# Nanobody mutants against a Pseudomonas DUF1652 domain-containing protein

Target, DUF1652 domain-containing protein from Pseudomonas: MRRSFPAACVLLQEHFAPLGVDASMDSPHSMLVRILQPGTGATLLSIAGIACSTSLHRDDIARIIDEIESDMRLLQPQLLSRHC

Starting nanobody (VHH), numbered sequentially along the chain: QVQLQESGGGLVQPGGSLTLSCAASGYTDNILSTGWFRQAPGKENEGVAAISRKTGRTTYADSVKGRFTISRDNAKDTVYLRMNSLKPEDTAIYYCASLEYDPELGEYPKYWGQGTQVTVSS

Backbone model:
């Protein structure tokens, strides 16, 4: 099932809760993501160059999640332990 | 065997700029990303920026967003950290590290350089 970009962003927000996710497209084929601290909304990480489109398959959403988690694991692994 | 070597550190005044290099040898297709980390005296290691080897995706910690730029030259297997508007708080030993995928262990930073000192003081 394909999702619109805004619907995909809702799925990202649900996956990373209680962390916030602010996502936007900066081109027809790429997106920017900010990972936000719960409560305050302060930006913790800023990610650019994630491939996407305006219509996303579930495999695209899974890949996007994997890329965000890889960056979190590398730069701020403590953020992943809150989800476990 | 992957080996990483940082260079480009030094002493600079506040507001100054430096560019760090992380030269790699022995890279394999299992290497996913390269990141820069820093450790100031008495503090824990802090992730600064990362770049995906295959896609060029970049990620920054908020403390450096807008001041630091990570980039890559895959032909040279080298990753760069251009640091502008340096502050005394940026003083640290800077390390590069590569994230590797392992079928049994998953994704983890496996290879680390020896570090290069950056000192920002007047």
């Amino acid at each position: 099932m394909r999702r619109s970009f805004p619907a995909a962003c809702v799925l990202l927000q649900e996956h990373f809760a209680p962390l916030g996710v602010d996502a936007s497209m900066d081109s027809p084929h790429s997106m920017l993501v900010r990972i936000l601290q719960p409560g305050t909304g302060a930006t913790l990480l800023s990610i650019a160059g994630i491939a996407c489109s305006t219509s996303l398959h579930r495999d695209d959403i899974a890949r996007i999640i994997d890329e965000i988690e890889s960056d979190m694991r590398l730069l701020q692994p403590q953020l992943l332990s809150r989800h476990c | 065997q992957v080996q990483l070597q940082e260079s480009g550190g030094g002493l600079v005044q506040p507001g100054g700029s430096l560019t760090l290099s992380c030269a790699a040898s022995g890279y394999t297709d299992n290497i996913l990303s390269t990141g820069w980390f820093r450790q100031a005296p008495g503090k824990e290691n802090e992730g600064v920026a990362a770049i995906s080897r295959k896609t060029g995706r970049t990620t920054y910690a908020d403390s450096v967003k807008g001041r630091f730029t990570i980039s890559r030259d895959n032909a040279k297997d080298t990753v760069y950290l251009r640091m502008n508007s340096l502050k005394p708080e940026d003083t640290a030993i800077y390390y590069c590290a590569s994230l590797e995928y392992d079928p049994e262990l998953g994704e983890y930073p496996k290879y680390w350089g020896q570090g290069t000192q950056v000192t920002v003081s007047s």

All structures and binding outcomes here were predicted in silico, not measured.

## 1. T55R+R57H

In the binder's CDR2, T55 grazed target E67, while R57 packed against target I47, G49, I50 and E67 and formed salt bridges with E67 and D71. After T55R+R57H, predicted affinity was far lower, and the starting design remained the current lead. No reliable pose emerged. Histidine, shorter and mostly neutral, probably could not replace the salt bridges, although T55R may have contributed.

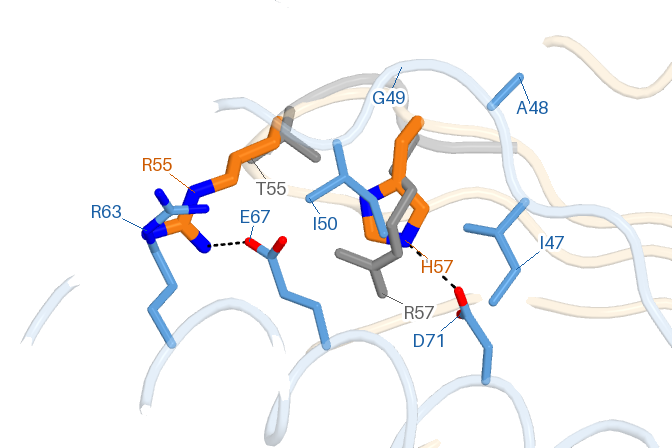
R57H+T55R near target I47, E67 and D71, with old side chains gray, new ones orange and target residues blue. In every panel, a dashed line is a polar contact in that particular model; some don't hold up in repeat predictions, and the text doesn't count them.

## 2. E107K

CDR3 residue E107 hydrogen-bonded to target S70. The modelled interface for E107K was far better than that of the current lead, and the swap was carried forward. K107 kept the S70 bond and added a salt bridge to target D66 and a backbone hydrogen bond with target R73, while binder L99 gained packing on S70. A positive charge probably suited this acidic stretch of the target.

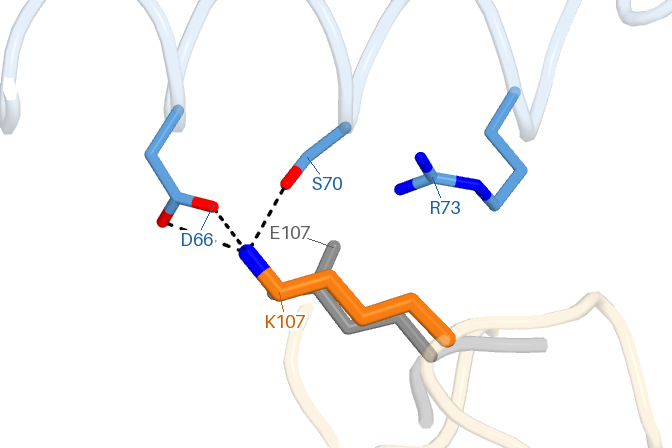
E107K with target D66, S70 and R73.

## 3. T59Q+K107S

CDR2 residue T59 packed against target L45, I47, D71 and L75 and hydrogen-bonded to D71; K107 engaged target D66, S70 and R73. In silico, T59Q+K107S lowered affinity sharply. The mutant had no dependable pose. Glutamine may have been too long for threonine's niche, and serine could not form the salt bridge.

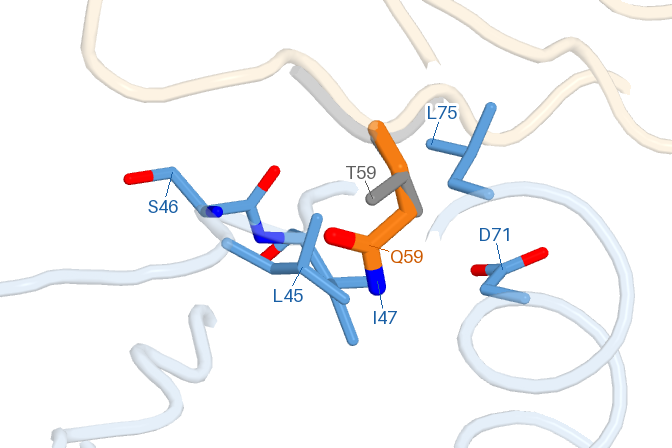
T59Q overlaid on the earlier pose, with target L45, I47, D71 and L75.

## 4. R57Q+T59P

Binder R57 and T59 both contacted target I47 and D71, linking the target's strand and helix. With R57Q+T59P, the binder was predicted to bind far less strongly. Its placement was uncertain. Glutamine lacks arginine's charge, and proline lacks threonine's hydroxyl and can distort a strand, so either could have been responsible.

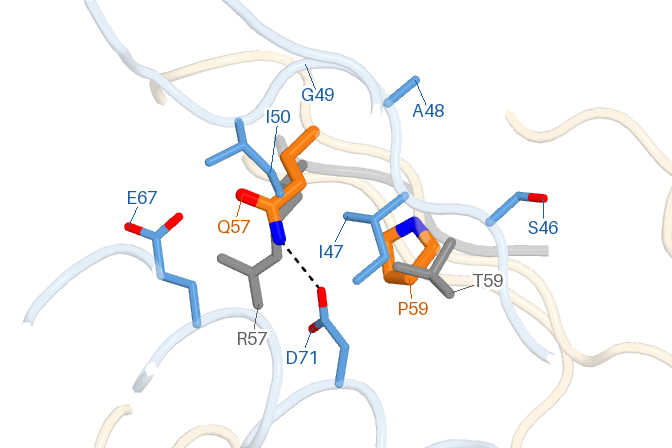
R57Q+T59P with target I47, E67 and D71.

## 5. S33D+P109T

CDR1 residue S33 brushed target D71 and L74, and CDR3 residue P109 packed on L74. After S33D+P109T, computed affinity was lower. D33 hydrogen-bonded to target S70 but sat near the like-charged D71, and T109 made no stable contact. Binder L99 and Y108 gained packing on target R73 and K110 bonded to the L74 backbone, but K107 lost D66 and S70. Repulsion and these lost contacts may have outweighed the gains.

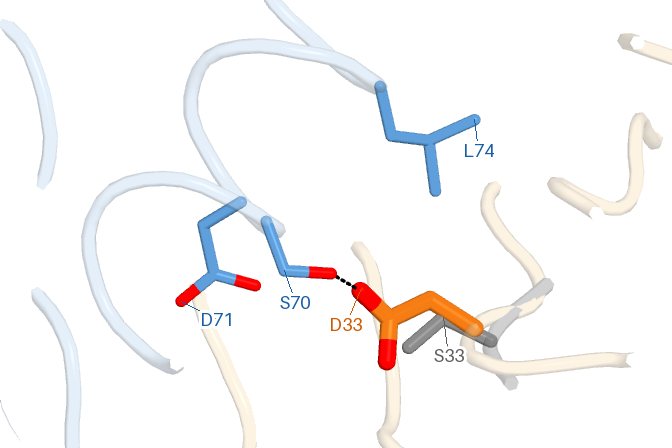
S33D with target S70, D71 and L74.

## 6. D29F+K107E

CDR1 residue D29 had no lasting target contact, whereas K107 held the salt bridge to target D66. The modelled interface for D29F+K107E was far worse than the current lead's. F29 stayed off the target, E107 only skimmed target S70 and L74, and binder F37 and A50 lost their packing on target L75. Given mutant 2, the charge reversal was the likelier cause.

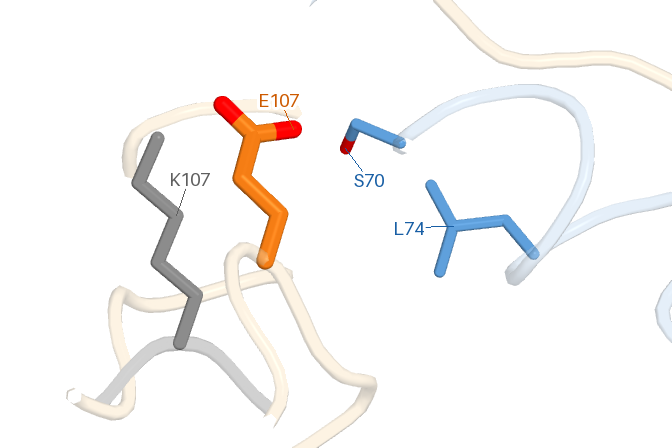
K107E with target S70 and L74, the old binder overlaid on the new pose.

## 7. L99P+P109F

In CDR3, L99 packed on target S70 and L74, and P109 on L74. In silico, L99P+P109F raised affinity, and this mutant became the current lead. P99 retained L74, while F109 had no stable contact. Binder Y108 now packed on target R73 and K110 on L74, although K107 lost its D66 and S70 bonds. Moving a proline may have reshaped the loop favorably, but neither swap was tested alone.

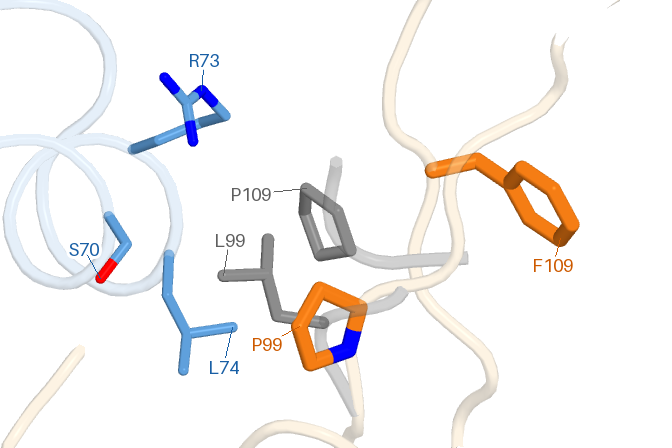
L99P+P109F with target S70, R73 and L74.

## 8. Y108W

CDR3 residue Y108 lay against target R73. With Y108W, the binder was expected to bind about as strongly, and the current lead was kept. W108 packed on the same arginine, suggesting that either aromatic ring served and extra size added little.

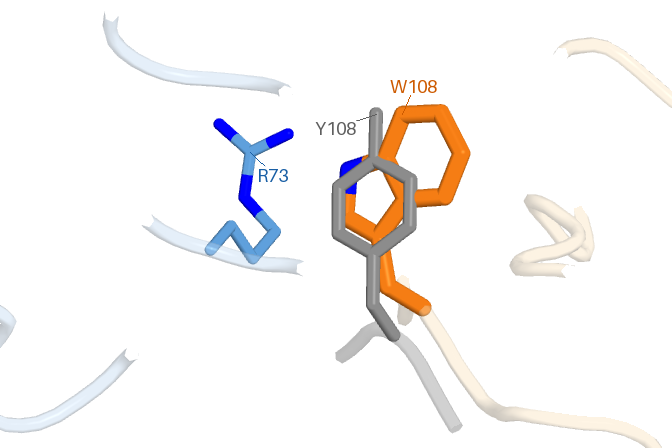
Y108W with target R73.

## 9. A50R+P99I

CDR2 residue A50 packed on target L75, and CDR3 residue P99 on L74. After A50R+P99I, predicted affinity was lower. R50 formed salt bridges with target E67 and D71, I99 packed on target R73, and the pose shifted. Despite further new contacts, binder F37 lost target L75 and R57 lost target I47 and G49. The added salt bridges apparently did not repay the displaced packing.

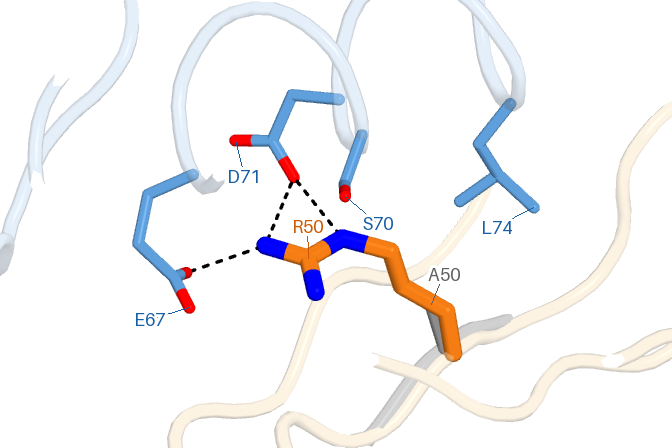
A50R with target E67, S70, D71 and L74, the old binder overlaid on the new pose.

## 10. T55R+T59Y

Binder T55 lay at the edge of target E67, and T59 nestled among target L45, I47, D71 and L75. The modelled interface for T55R+T59Y was much poorer than the current lead's. No convincing pose was found. Tyrosine was probably too bulky for this niche, though T55R, also present in mutant 1, could not be excluded.

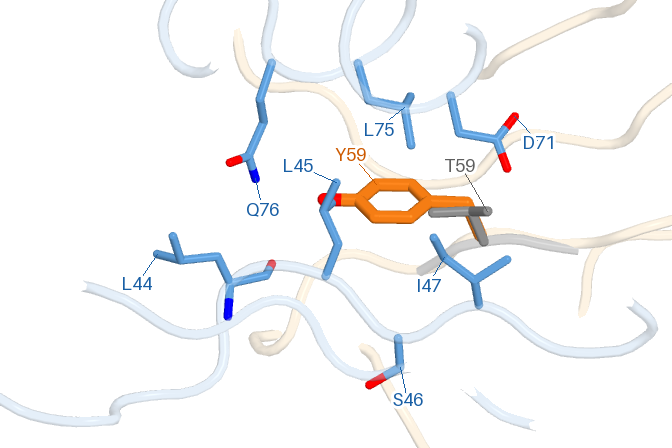
T59Y overlaid on the earlier pose, with target L45, I47, D71 and L75.

## 11. R57V

Binder R57 packed on the target strand, paired with target E67 and D71, and by now also hydrogen-bonded to target S70. In silico, R57V lowered affinity steeply. The binder no longer settled into a reliable pose. This single swap isolated the position, suggesting that arginine's reach and charge were needed, consistent with the histidine and glutamine mutants.

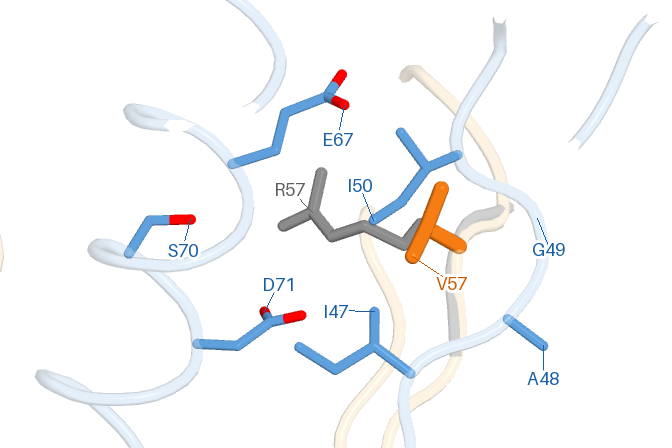
R57V overlaid on the earlier pose, with target I47, E67, S70 and D71.

## 12. T34V+A50F

CDR1 residue T34 grazed target L74, and A50 rested on target L75. With T34V+A50F, the binder was predicted to bind much less strongly. The pose was unresolved. Valine is close to threonine in size, so crowding by phenylalanine seemed the likelier cause, in line with the shift seen with arginine at position 50.

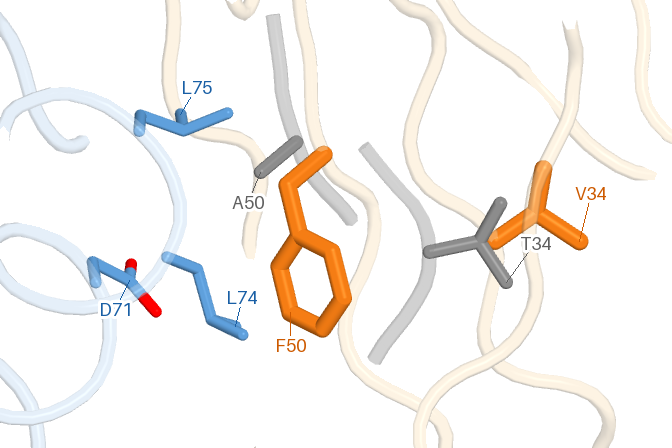
T34V+A50F with target D71, L74 and L75.

## 13. S33V+K107R

Binder S33 lightly touched target L74, and K107 no longer held a stable contact. After S33V+K107R, computed affinity was lower. V33 packed on L74, and R107 stayed unengaged. These contacts did not explain the decline.

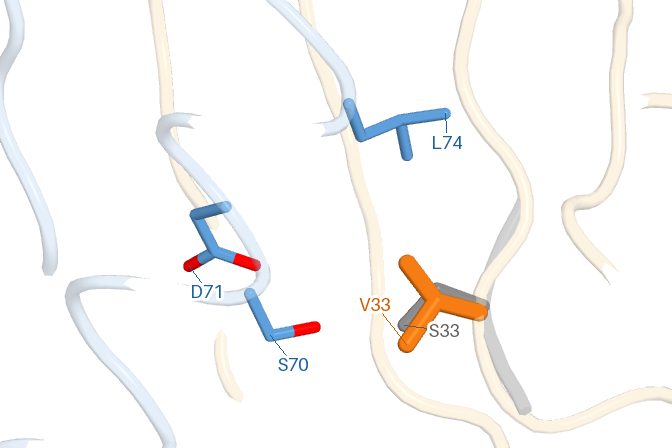
S33V with target S70, D71 and L74.

## 14. S33T+T58L

Binder S33 skimmed target L74, and CDR2 residue T58 formed a backbone-to-backbone hydrogen bond with target A48. The modelled interface for S33T+T58L was far worse than the current lead's. Both contacts persisted, but binder T59 lost target L45 and Y108 lost target R73. Leucine, less strand-favoring than threonine, may have disturbed its neighbors, though the size of the drop was largely unexplained.

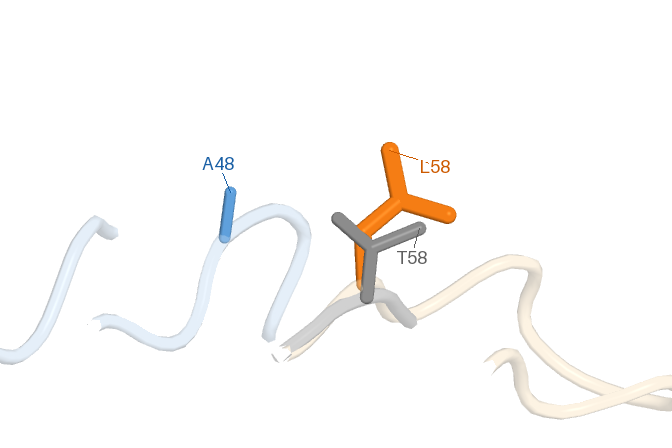
T58L with target A48.

## 15. S33Y+Y108K

Binder S33 sat at the margin of target L74, and Y108 packed on target R73. In silico, S33Y+Y108K reduced affinity greatly. No trustworthy pose remained. Tyrosine may have crowded the target helix, while lysine replaced an aromatic partner of R73 with a like charge.

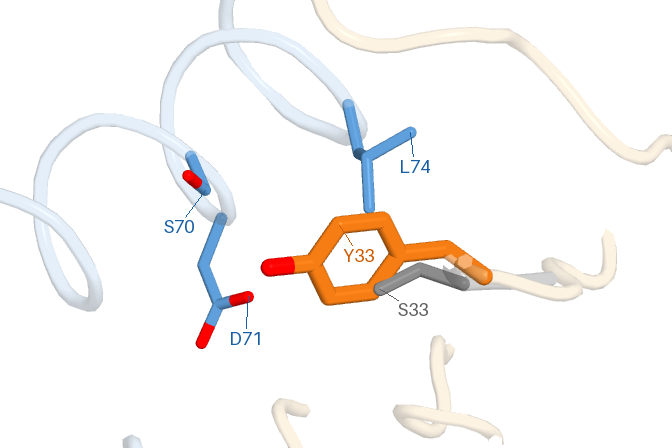
S33Y with target S70, D71 and L74.

## 16. N30S+F109I

Neither N30 in CDR1 nor F109 in CDR3 touched the target consistently. With N30S+F109I, the binder was predicted to bind more strongly, and it became the current lead. Neither new residue made a stable contact, so any benefit was probably indirect, perhaps through loop shape.

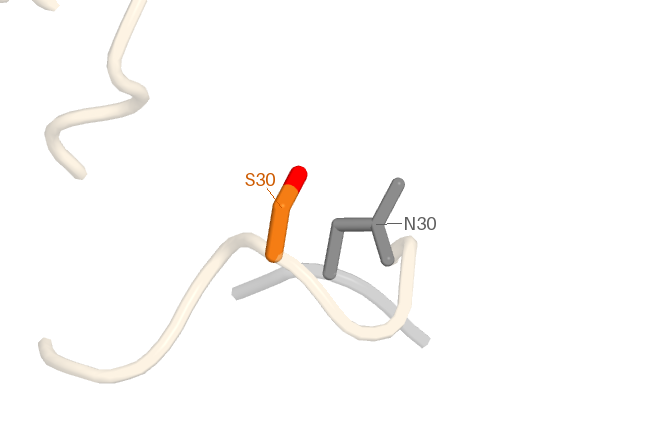
N30S, with no target residue close enough to be drawn.

## 17. G35N+T59I

CDR1 residue G35 brushed target L74, and T59 packed between the target's strand and helix while hydrogen-bonding to D71. After G35N+T59I, predicted affinity was far lower. The mutant lacked a credible pose. Isoleucine kept threonine's branching but not its hydroxyl, and asparagine added bulk where there had been no side chain; either could have mattered.

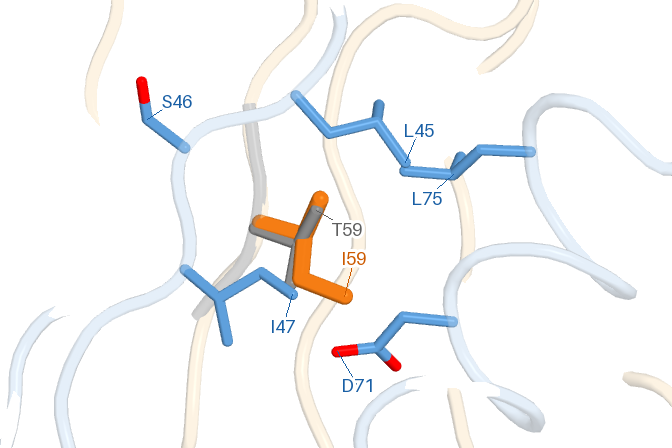
T59I overlaid on the earlier pose, with target L45, I47, D71 and L75.

## Final design and target preferences

The best design was mutant 16, carrying N30S+L99P+E107K+P109I relative to the start. Its interface was modelled with confidence, and its predicted binding was far better than the starting design's.

Final sequence: QVQLQESGGGLVQPGGSLTLSCAASGYTDSILSTGWFRQAPGKENEGVAAISRKTGRTTYADSVKGRFTISRDNAKDTVYLRMNSLKPEDTAIYYCASPEYDPELGKYIKYWGQGTQVTVSS

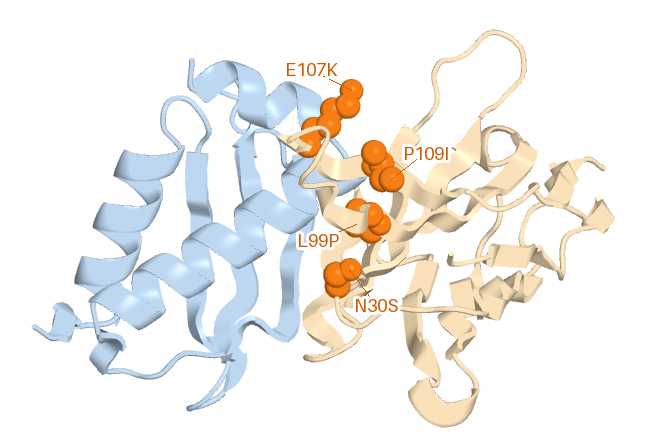
The final complex, with the target pale blue, the binder pale orange and side chains that differ from the start as orange spheres.

The predictions favored a binder that gripped both the target's strand and its helix. Binder T58, Y60 and D62 paired through their backbones with target A48, S46 and L44. Position 57 called for arginine, bridging target E67 and D71. Position 59 appeared to need threonine, compact enough to fit among target L45, I47 and L75 and able to bond to D71, although every replacement came with a second swap.

On the helix, the predictions favored nonpolar packing on target L74 and L75 from binder F37, a small A50 and P99, supported by K110 at L74, and an aromatic residue at 108 against target R73. Lysine was preferred to glutamate at 107, even though its salt bridge did not persist.

The changes to avoid, by these predictions, were replacing R57 or T59, placing acidic residues near target D66 and D71, and putting a positive charge against R73. Mutants with larger side chains at binder positions 33, 35, 50 or 58 also fared worse, always alongside another swap, and extra salt bridges did not help when the existing packing was lost.